Researcher: The target is bL17, a protein of the large subunit of the bacterial ribosome, and the binder is a nanobody.

Target sequence: MRHKHGYRKLNRTSSHRKALLKNLAIAIINEERIETTLPKAKTLRSYVEKLVTKARVGDFNAHRAIFQYLQDKEATKKLLNEIAPKFVGVNGGYTRVIKTRLRRGDASQMAFIEFVK

Starting nanobody: QVQLQESGGGLVQAGGSLRLSCAASGTLSEFAIVGWYRQAPGKERELVAGIFIGDIEFYADSVKSRFTISRDNAKNTVYLQMNSLKPEDTAVYYCAALRPGGSGRIYWGQGTQVTVSS

What is the site like?

Modeller: It is mostly helical. Target Phe60, Phe67 and Leu80 offer hydrophobic surface, among polar Asn61, His63, Thr76 and Asn81 and positively charged Arg64, Lys73 and Lys77. Numbering is sequential along each chain, without an antibody scheme. Every structure here, and every gain, loss or lack of change, is a computed estimate rather than a measurement.

Researcher: The starting nanobody is our baseline. What about Gly54→Val with Glu57→Ile in its CDR2? The originals only graze target Lys73 and Asn81, respectively.

Modeller: Predicted binding is reduced. No reliable pose emerges, so the contacts cannot say which replacement is responsible.

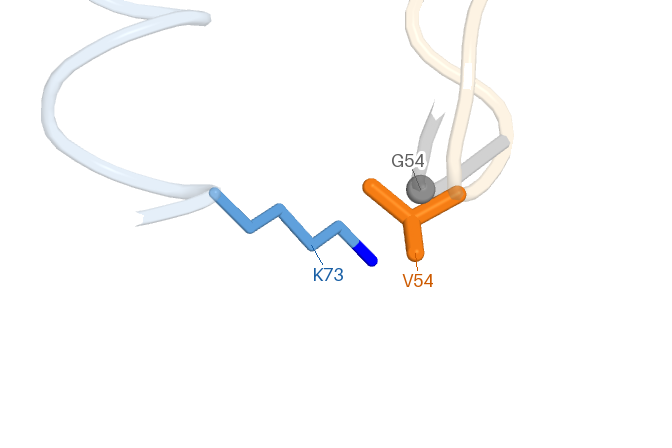
Gly54→Val beside target Lys73, with old side chains in gray, new ones in orange and target residues in blue. Only one of the repeated predictions is pictured each time, with dashes for its possible hydrogen bonds; the text goes by what most predictions agree on, which may be fewer bonds.

Researcher: And Gly54→Val with Arg99→Pro? Binder Arg99, in CDR3, makes a backbone hydrogen bond to target Arg64.

Modeller: That is predicted to be very damaging, and the placement is uncertain. Proline restricts the backbone and lacks an amide hydrogen, which might disturb the loop, but its effect is not isolated.

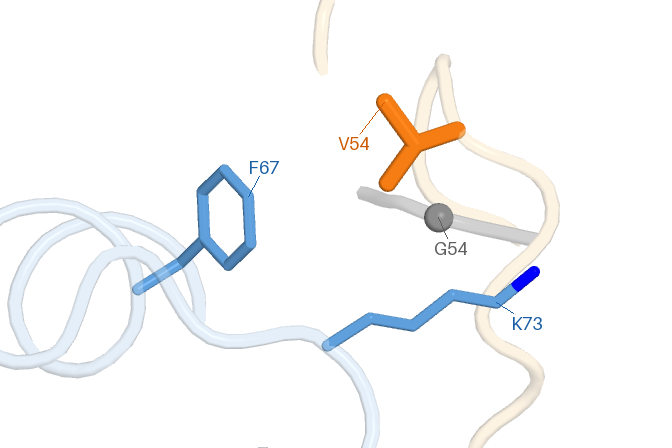
Gly54→Val with target Phe67 and Lys73.

Researcher: Consider Leu98→Gly and Gly101→Ala in CDR3. The leucine rests against target Phe60, Asn61 and Arg64, and the glycine's backbone bonds to Arg64.

Modeller: The pair reduces predicted binding. Ala101 keeps the bond, but Gly98 only brushes Phe60 and Arg64. Binder Ile53 loses Arg64 and Gly104 loses its bond to Asn61, although Asp55 gains a salt bridge to target Lys73. Removing the leucine probably leaves hydrophobic surface poorly covered.

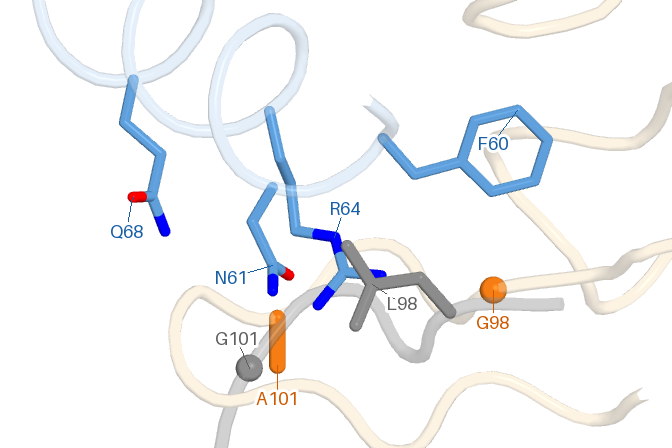
Leu98→Gly and Gly101→Ala with target Phe60, Asn61, Arg64 and Gln68.

Researcher: What of Gly35→Ser in CDR1 and Ile53→Asn in CDR2? The glycine skims target Phe60, while the isoleucine lies against Arg64 and Phe67.

Modeller: Predicted binding is sharply reduced, with no dependable pose. Serine may crowd Phe60, or asparagine may be too polar beside Phe67.

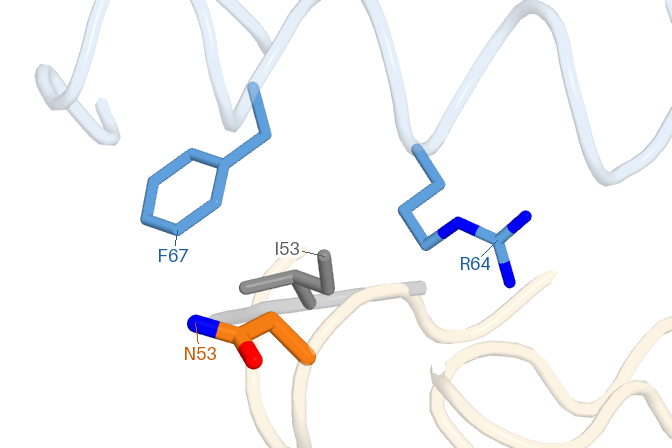
Ile53→Asn with target Arg64 and Phe67.

Researcher: Suppose the CDR3 residues facing target Phe60, Asn61 and Arg64 become Leu98→His and Gly101→Lys.

Modeller: This variant is predicted to be severely damaging, and its binding mode is unresolved. Histidine may cover Phe60 less well than leucine, and lysine brings positive charge near Arg64.

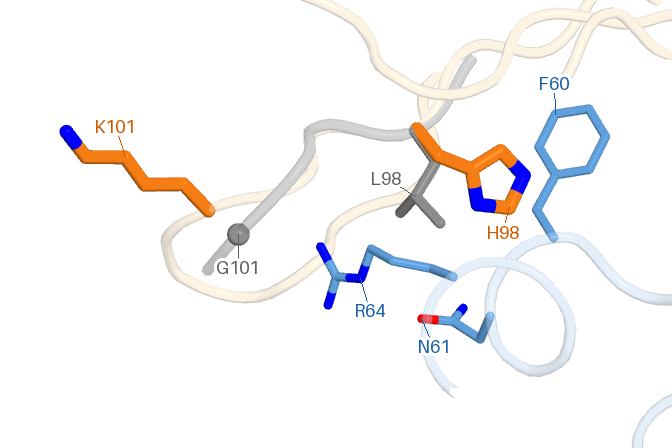
Leu98→His and Gly101→Lys laid onto the baseline pose, with target Phe60, Asn61 and Arg64.

Researcher: How about Ala97→Pro and Gly101→Tyr, both in CDR3? The alanine has slight contact with target Phe60, and the glycine has that bond to Arg64.

Modeller: Predicted binding is greatly reduced, and no convincing complex forms. Either replacement could distort the loop, since proline stiffens the backbone and tyrosine removes glycine's freedom.

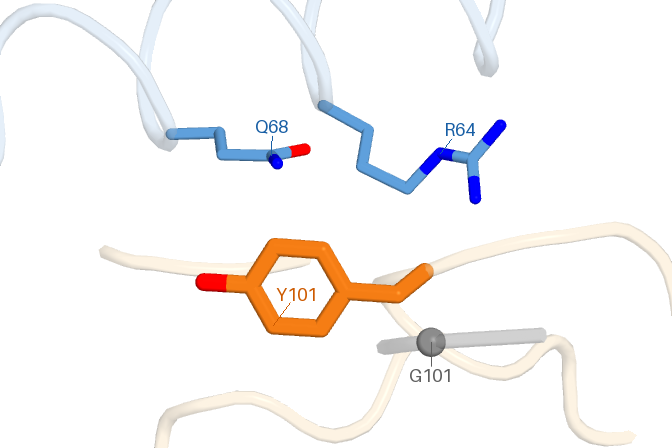
Gly101→Tyr with target Arg64 and Gln68.

Researcher: Gly35→Met and Ala97→Ser change small binder residues that only just reach target Phe60. What happens?

Modeller: They are predicted to be highly damaging. Without a trustworthy pose, I can only suggest that methionine fills space the target's ring needs.

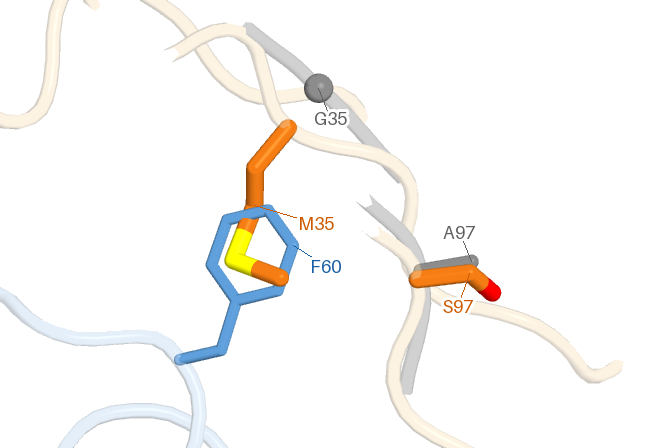
Gly35→Met and Ala97→Ser laid onto the baseline pose, with target Phe60.

Researcher: And Gly102→Arg with Gly104→Asn? These CDR3 glycines make backbone hydrogen bonds to target Arg64 and Asn61, respectively.

Modeller: Predicted binding is much reduced, and the nanobody has no clear placement. The loop may need glycine's flexibility to present its backbone, and arginine could also repel Arg64.

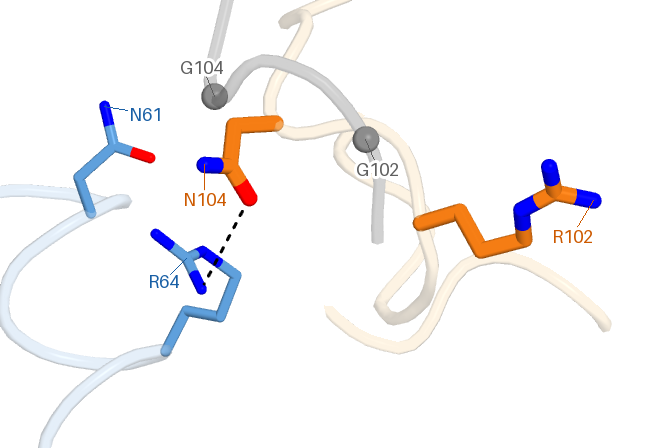
Gly102→Arg and Gly104→Asn with target Asn61 and Arg64.

Researcher: What about Ala32→Asp in CDR1 with Gly54→Val? The alanine has no stable target contact, and the glycine grazes Lys73.

Modeller: Predicted binding is greatly improved, and this becomes the baseline. Asp32 lies against target Arg64 and forms a salt bridge with it. Val54 contacts Phe67 and Lys73, with a backbone hydrogen bond to the lysine. Binder Phe52 shifts from Phe60 toward Arg64, Phe67 and Thr76, while Ile53 leaves Arg64 and Phe67.

A polar partner for the arginine and hydrophobic cover for Phe67 plausibly both help. Val54 also appears in earlier losing variants, so its companion replacement evidently matters.

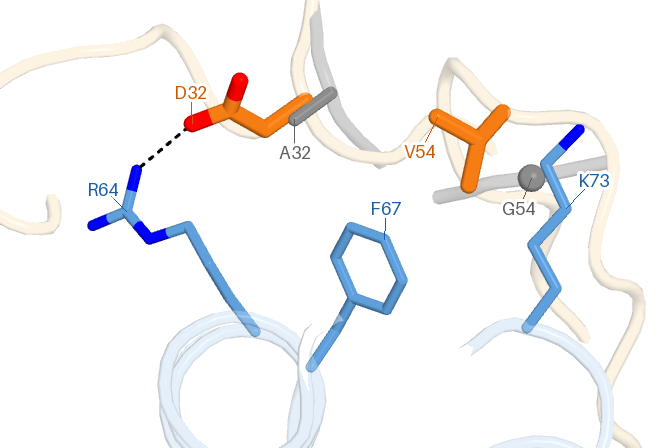
Ala32→Asp and Gly54→Val with target Arg64, Phe67 and Lys73.

Researcher: From that baseline, take Asp32→Tyr and Arg99→Trp. Both originals engage target Arg64, by salt bridge and backbone bond respectively.

Modeller: The combination is predicted to be very damaging. Tyr32 sits against target Phe67 and Thr76 instead, Trp99 has no lasting contact, and binder Phe52 also loses Arg64. The bulky rings seem to disrupt the arrangement around that arginine.

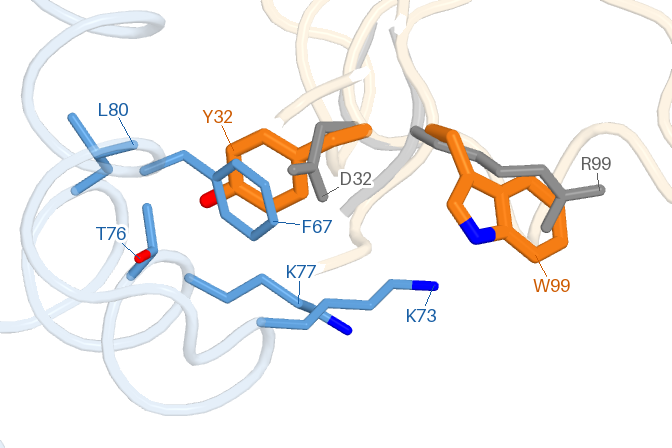
Asp32→Tyr and Arg99→Trp, with the old binder laid onto the new pose, beside target Phe67, Lys73, Thr76, Lys77 and Leu80.

Researcher: And Leu98→Arg with Gly104→Asp? The leucine covers target Phe60, Asn61 and Arg64, and the glycine's backbone bonds to Asn61.

Modeller: Predicted binding is strongly reduced. Arg98 keeps those neighbors and hydrogen-bonds to Asn61, but puts positive charge close to Arg64. Asp104 touches Asn61 without the backbone bond. Binder Asp32 and Ile33 stop packing against Arg64, and Phe52 loses His63. Repulsion and the lost bond may outweigh new contacts from binder Ile53 to Phe67 and Asp55 to Lys73.

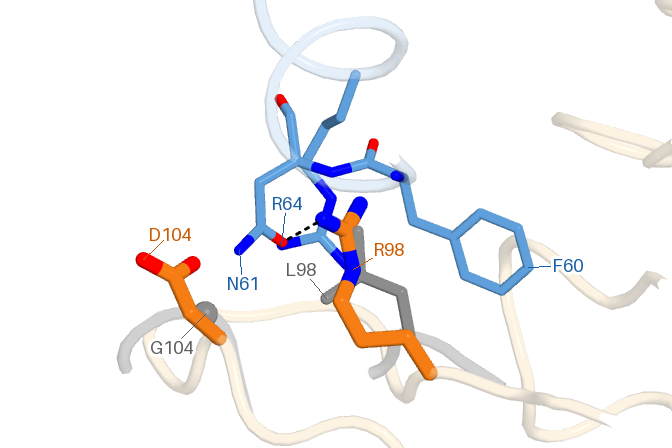
Leu98→Arg and Gly104→Asp with target Phe60, Asn61 and Arg64.

Researcher: What do Phe52→Trp and Gly101→Val do? The CDR2 phenylalanine touches target His63, Arg64, Phe67, Thr76 and Leu80, and the glycine starts out bonded to Arg64.

Modeller: They are predicted to do heavy damage. Trp52 retains only His63, and Val101 hardly reaches Arg64. Binder Ile33 loses Arg64 too, though Pro100 gains a backbone bond to it. Tryptophan may be too large for the space, and valine may bend the loop away.

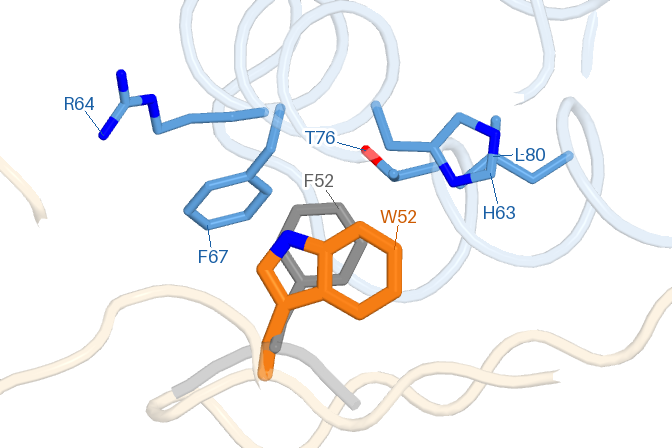
Phe52→Trp with target His63, Arg64, Phe67, Thr76 and Leu80.

Researcher: Consider Ile33→Asn in CDR1 and Phe58→Asn in CDR2. The isoleucine meets target Phe60 and Arg64, and the phenylalanine meets Phe60, His63 and Leu80.

Modeller: Predicted binding is drastically reduced, leaving no credible pose. Both replacements put polar amides against a largely hydrophobic patch, a likely mismatch.

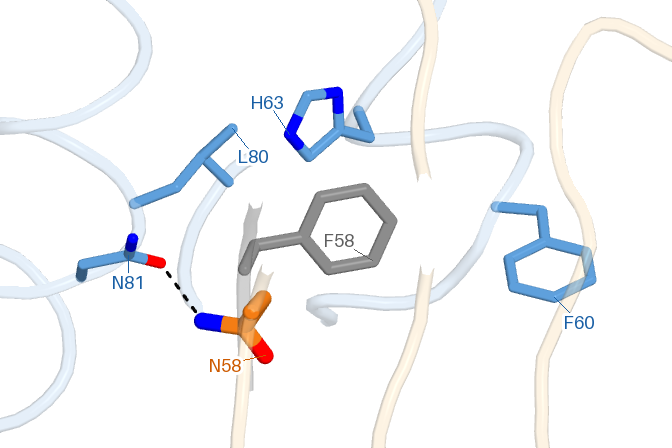
Phe58→Asn with target Phe60, His63, Leu80 and Asn81.

Researcher: And Tyr59→Leu in CDR2 with Ala96→Ile in CDR3? The tyrosine's backbone bonds to target Asn81, and the alanine sits against Phe60.

Modeller: This pair is predicted to be very damaging, with the geometry left uncertain. Leucine could in principle keep a backbone bond, so crowding of Phe60 by isoleucine is a plausible but unproven cause.

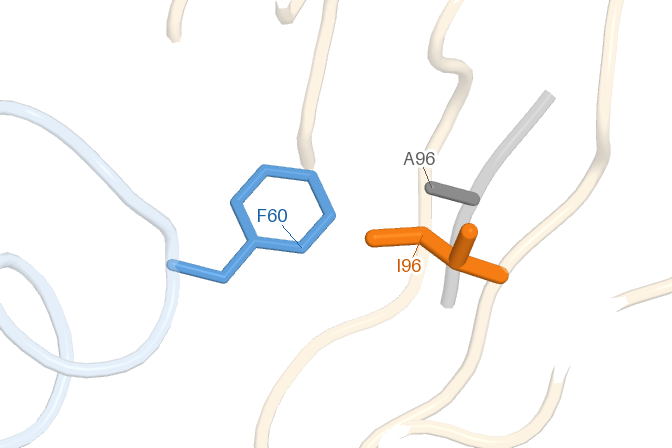
Ala96→Ile beside target Phe60.

Researcher: How about Ile56→Val in CDR2 and Pro100→Arg in CDR3? The isoleucine contacts target Lys73 and Thr76, while the proline grazes Arg64.

Modeller: These are predicted to be advantageous, and both are carried into the baseline. Val56 contacts Lys73 and Lys77, and binder Glu57 gains a salt bridge to Lys77. Arg100 still only grazes Arg64. The smaller valine may let CDR2 settle closer to the lysines, though neither replacement can be credited alone.

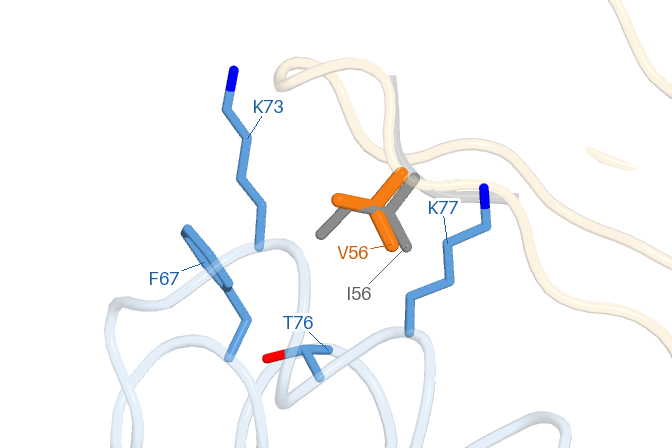
Ile56→Val with target Phe67, Lys73, Thr76 and Lys77.

Researcher: What about Asp32→Gln and Glu57→Asp? The aspartate pairs with target Arg64. The glutamate pairs with Lys77, and its backbone bonds to Asn81.

Modeller: Predicted binding is essentially unchanged, so the baseline stays. Asp57 keeps both interactions, and Gln32 lies against Arg64 without a salt bridge. Binder Leu47 trades target Asp59 for His63, and Phe52 loses Leu80. The charge at position 32 therefore seems dispensable here, provided the side chain still meets the arginine.

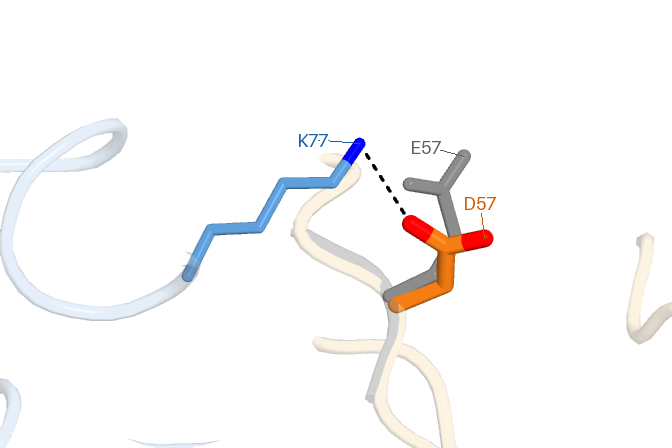
Glu57→Asp beside target Lys77.

Researcher: And Gly35→Leu with Ala96→Leu? The binder's glycine skims target Phe60, and its alanine rests against it.

Modeller: Predicted binding is severely reduced, and no pose is dependable. Every variant enlarging either position fares badly, which suggests that these small residues leave room for the target's ring.

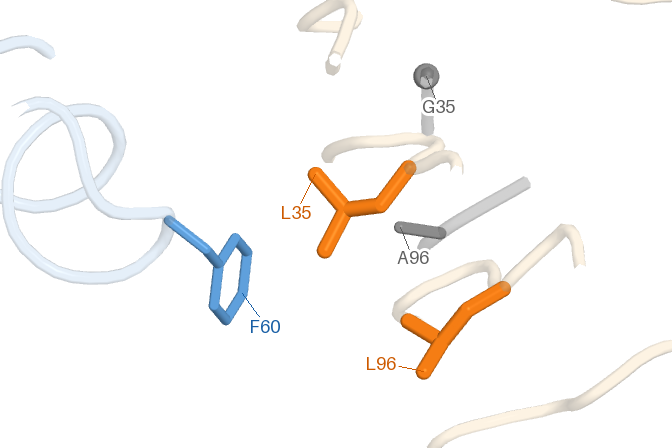
Gly35→Leu and Ala96→Leu with target Phe60.

Researcher: Which design comes out best overall?

Modeller: The one carrying Ala32→Asp, Gly54→Val, Ile56→Val and Pro100→Arg. Its predicted binding is greatly improved over the start, and its interface is modelled with confidence.

Final nanobody: QVQLQESGGGLVQAGGSLRLSCAASGTLSEFDIVGWYRQAPGKERELVAGIFIVDVEFYADSVKSRFTISRDNAKNTVYLQMNSLKPEDTAVYYCAALRRGGSGRIYWGQGTQVTVSS

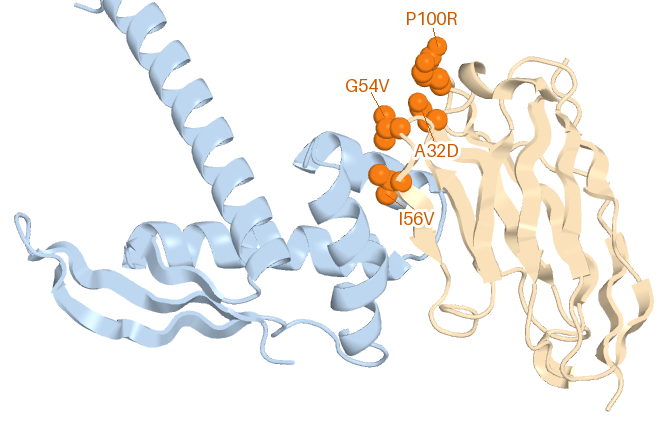
The whole final complex, with the target pale blue, the binder pale orange and the side chains that differ from the start as orange spheres.

Researcher: So what does this target want from a binder?

Modeller: The predictions favor a hydrophobic pocket for target Phe60, lined by binder Ile33, Tyr37, Leu47, Phe58 and Leu98, with small Gly35 and Ala96 leaving space. Binder Phe52 spans the surface from target His63 to Leu80, and compact valines at 54 and 56 suit the region around Phe67, Lys73 and Lys77.

They also favor a modest polar side chain, aspartate or glutamine, at binder position 32 against target Arg64, and an acid at 57 for Lys77. Backbone hydrogen bonds complete the interface, from binder Arg99 to Arg64, Gly104 to Asn61, and Glu57 and Tyr59 to Asn81.

They argue against crowding the Phe60 pocket or making it polar, enlarging Phe52, replacing the CDR3 glycines, and putting positive charge at binder position 98 beside target Arg64. Since the replacements all come in pairs, each single-position preference remains an inference.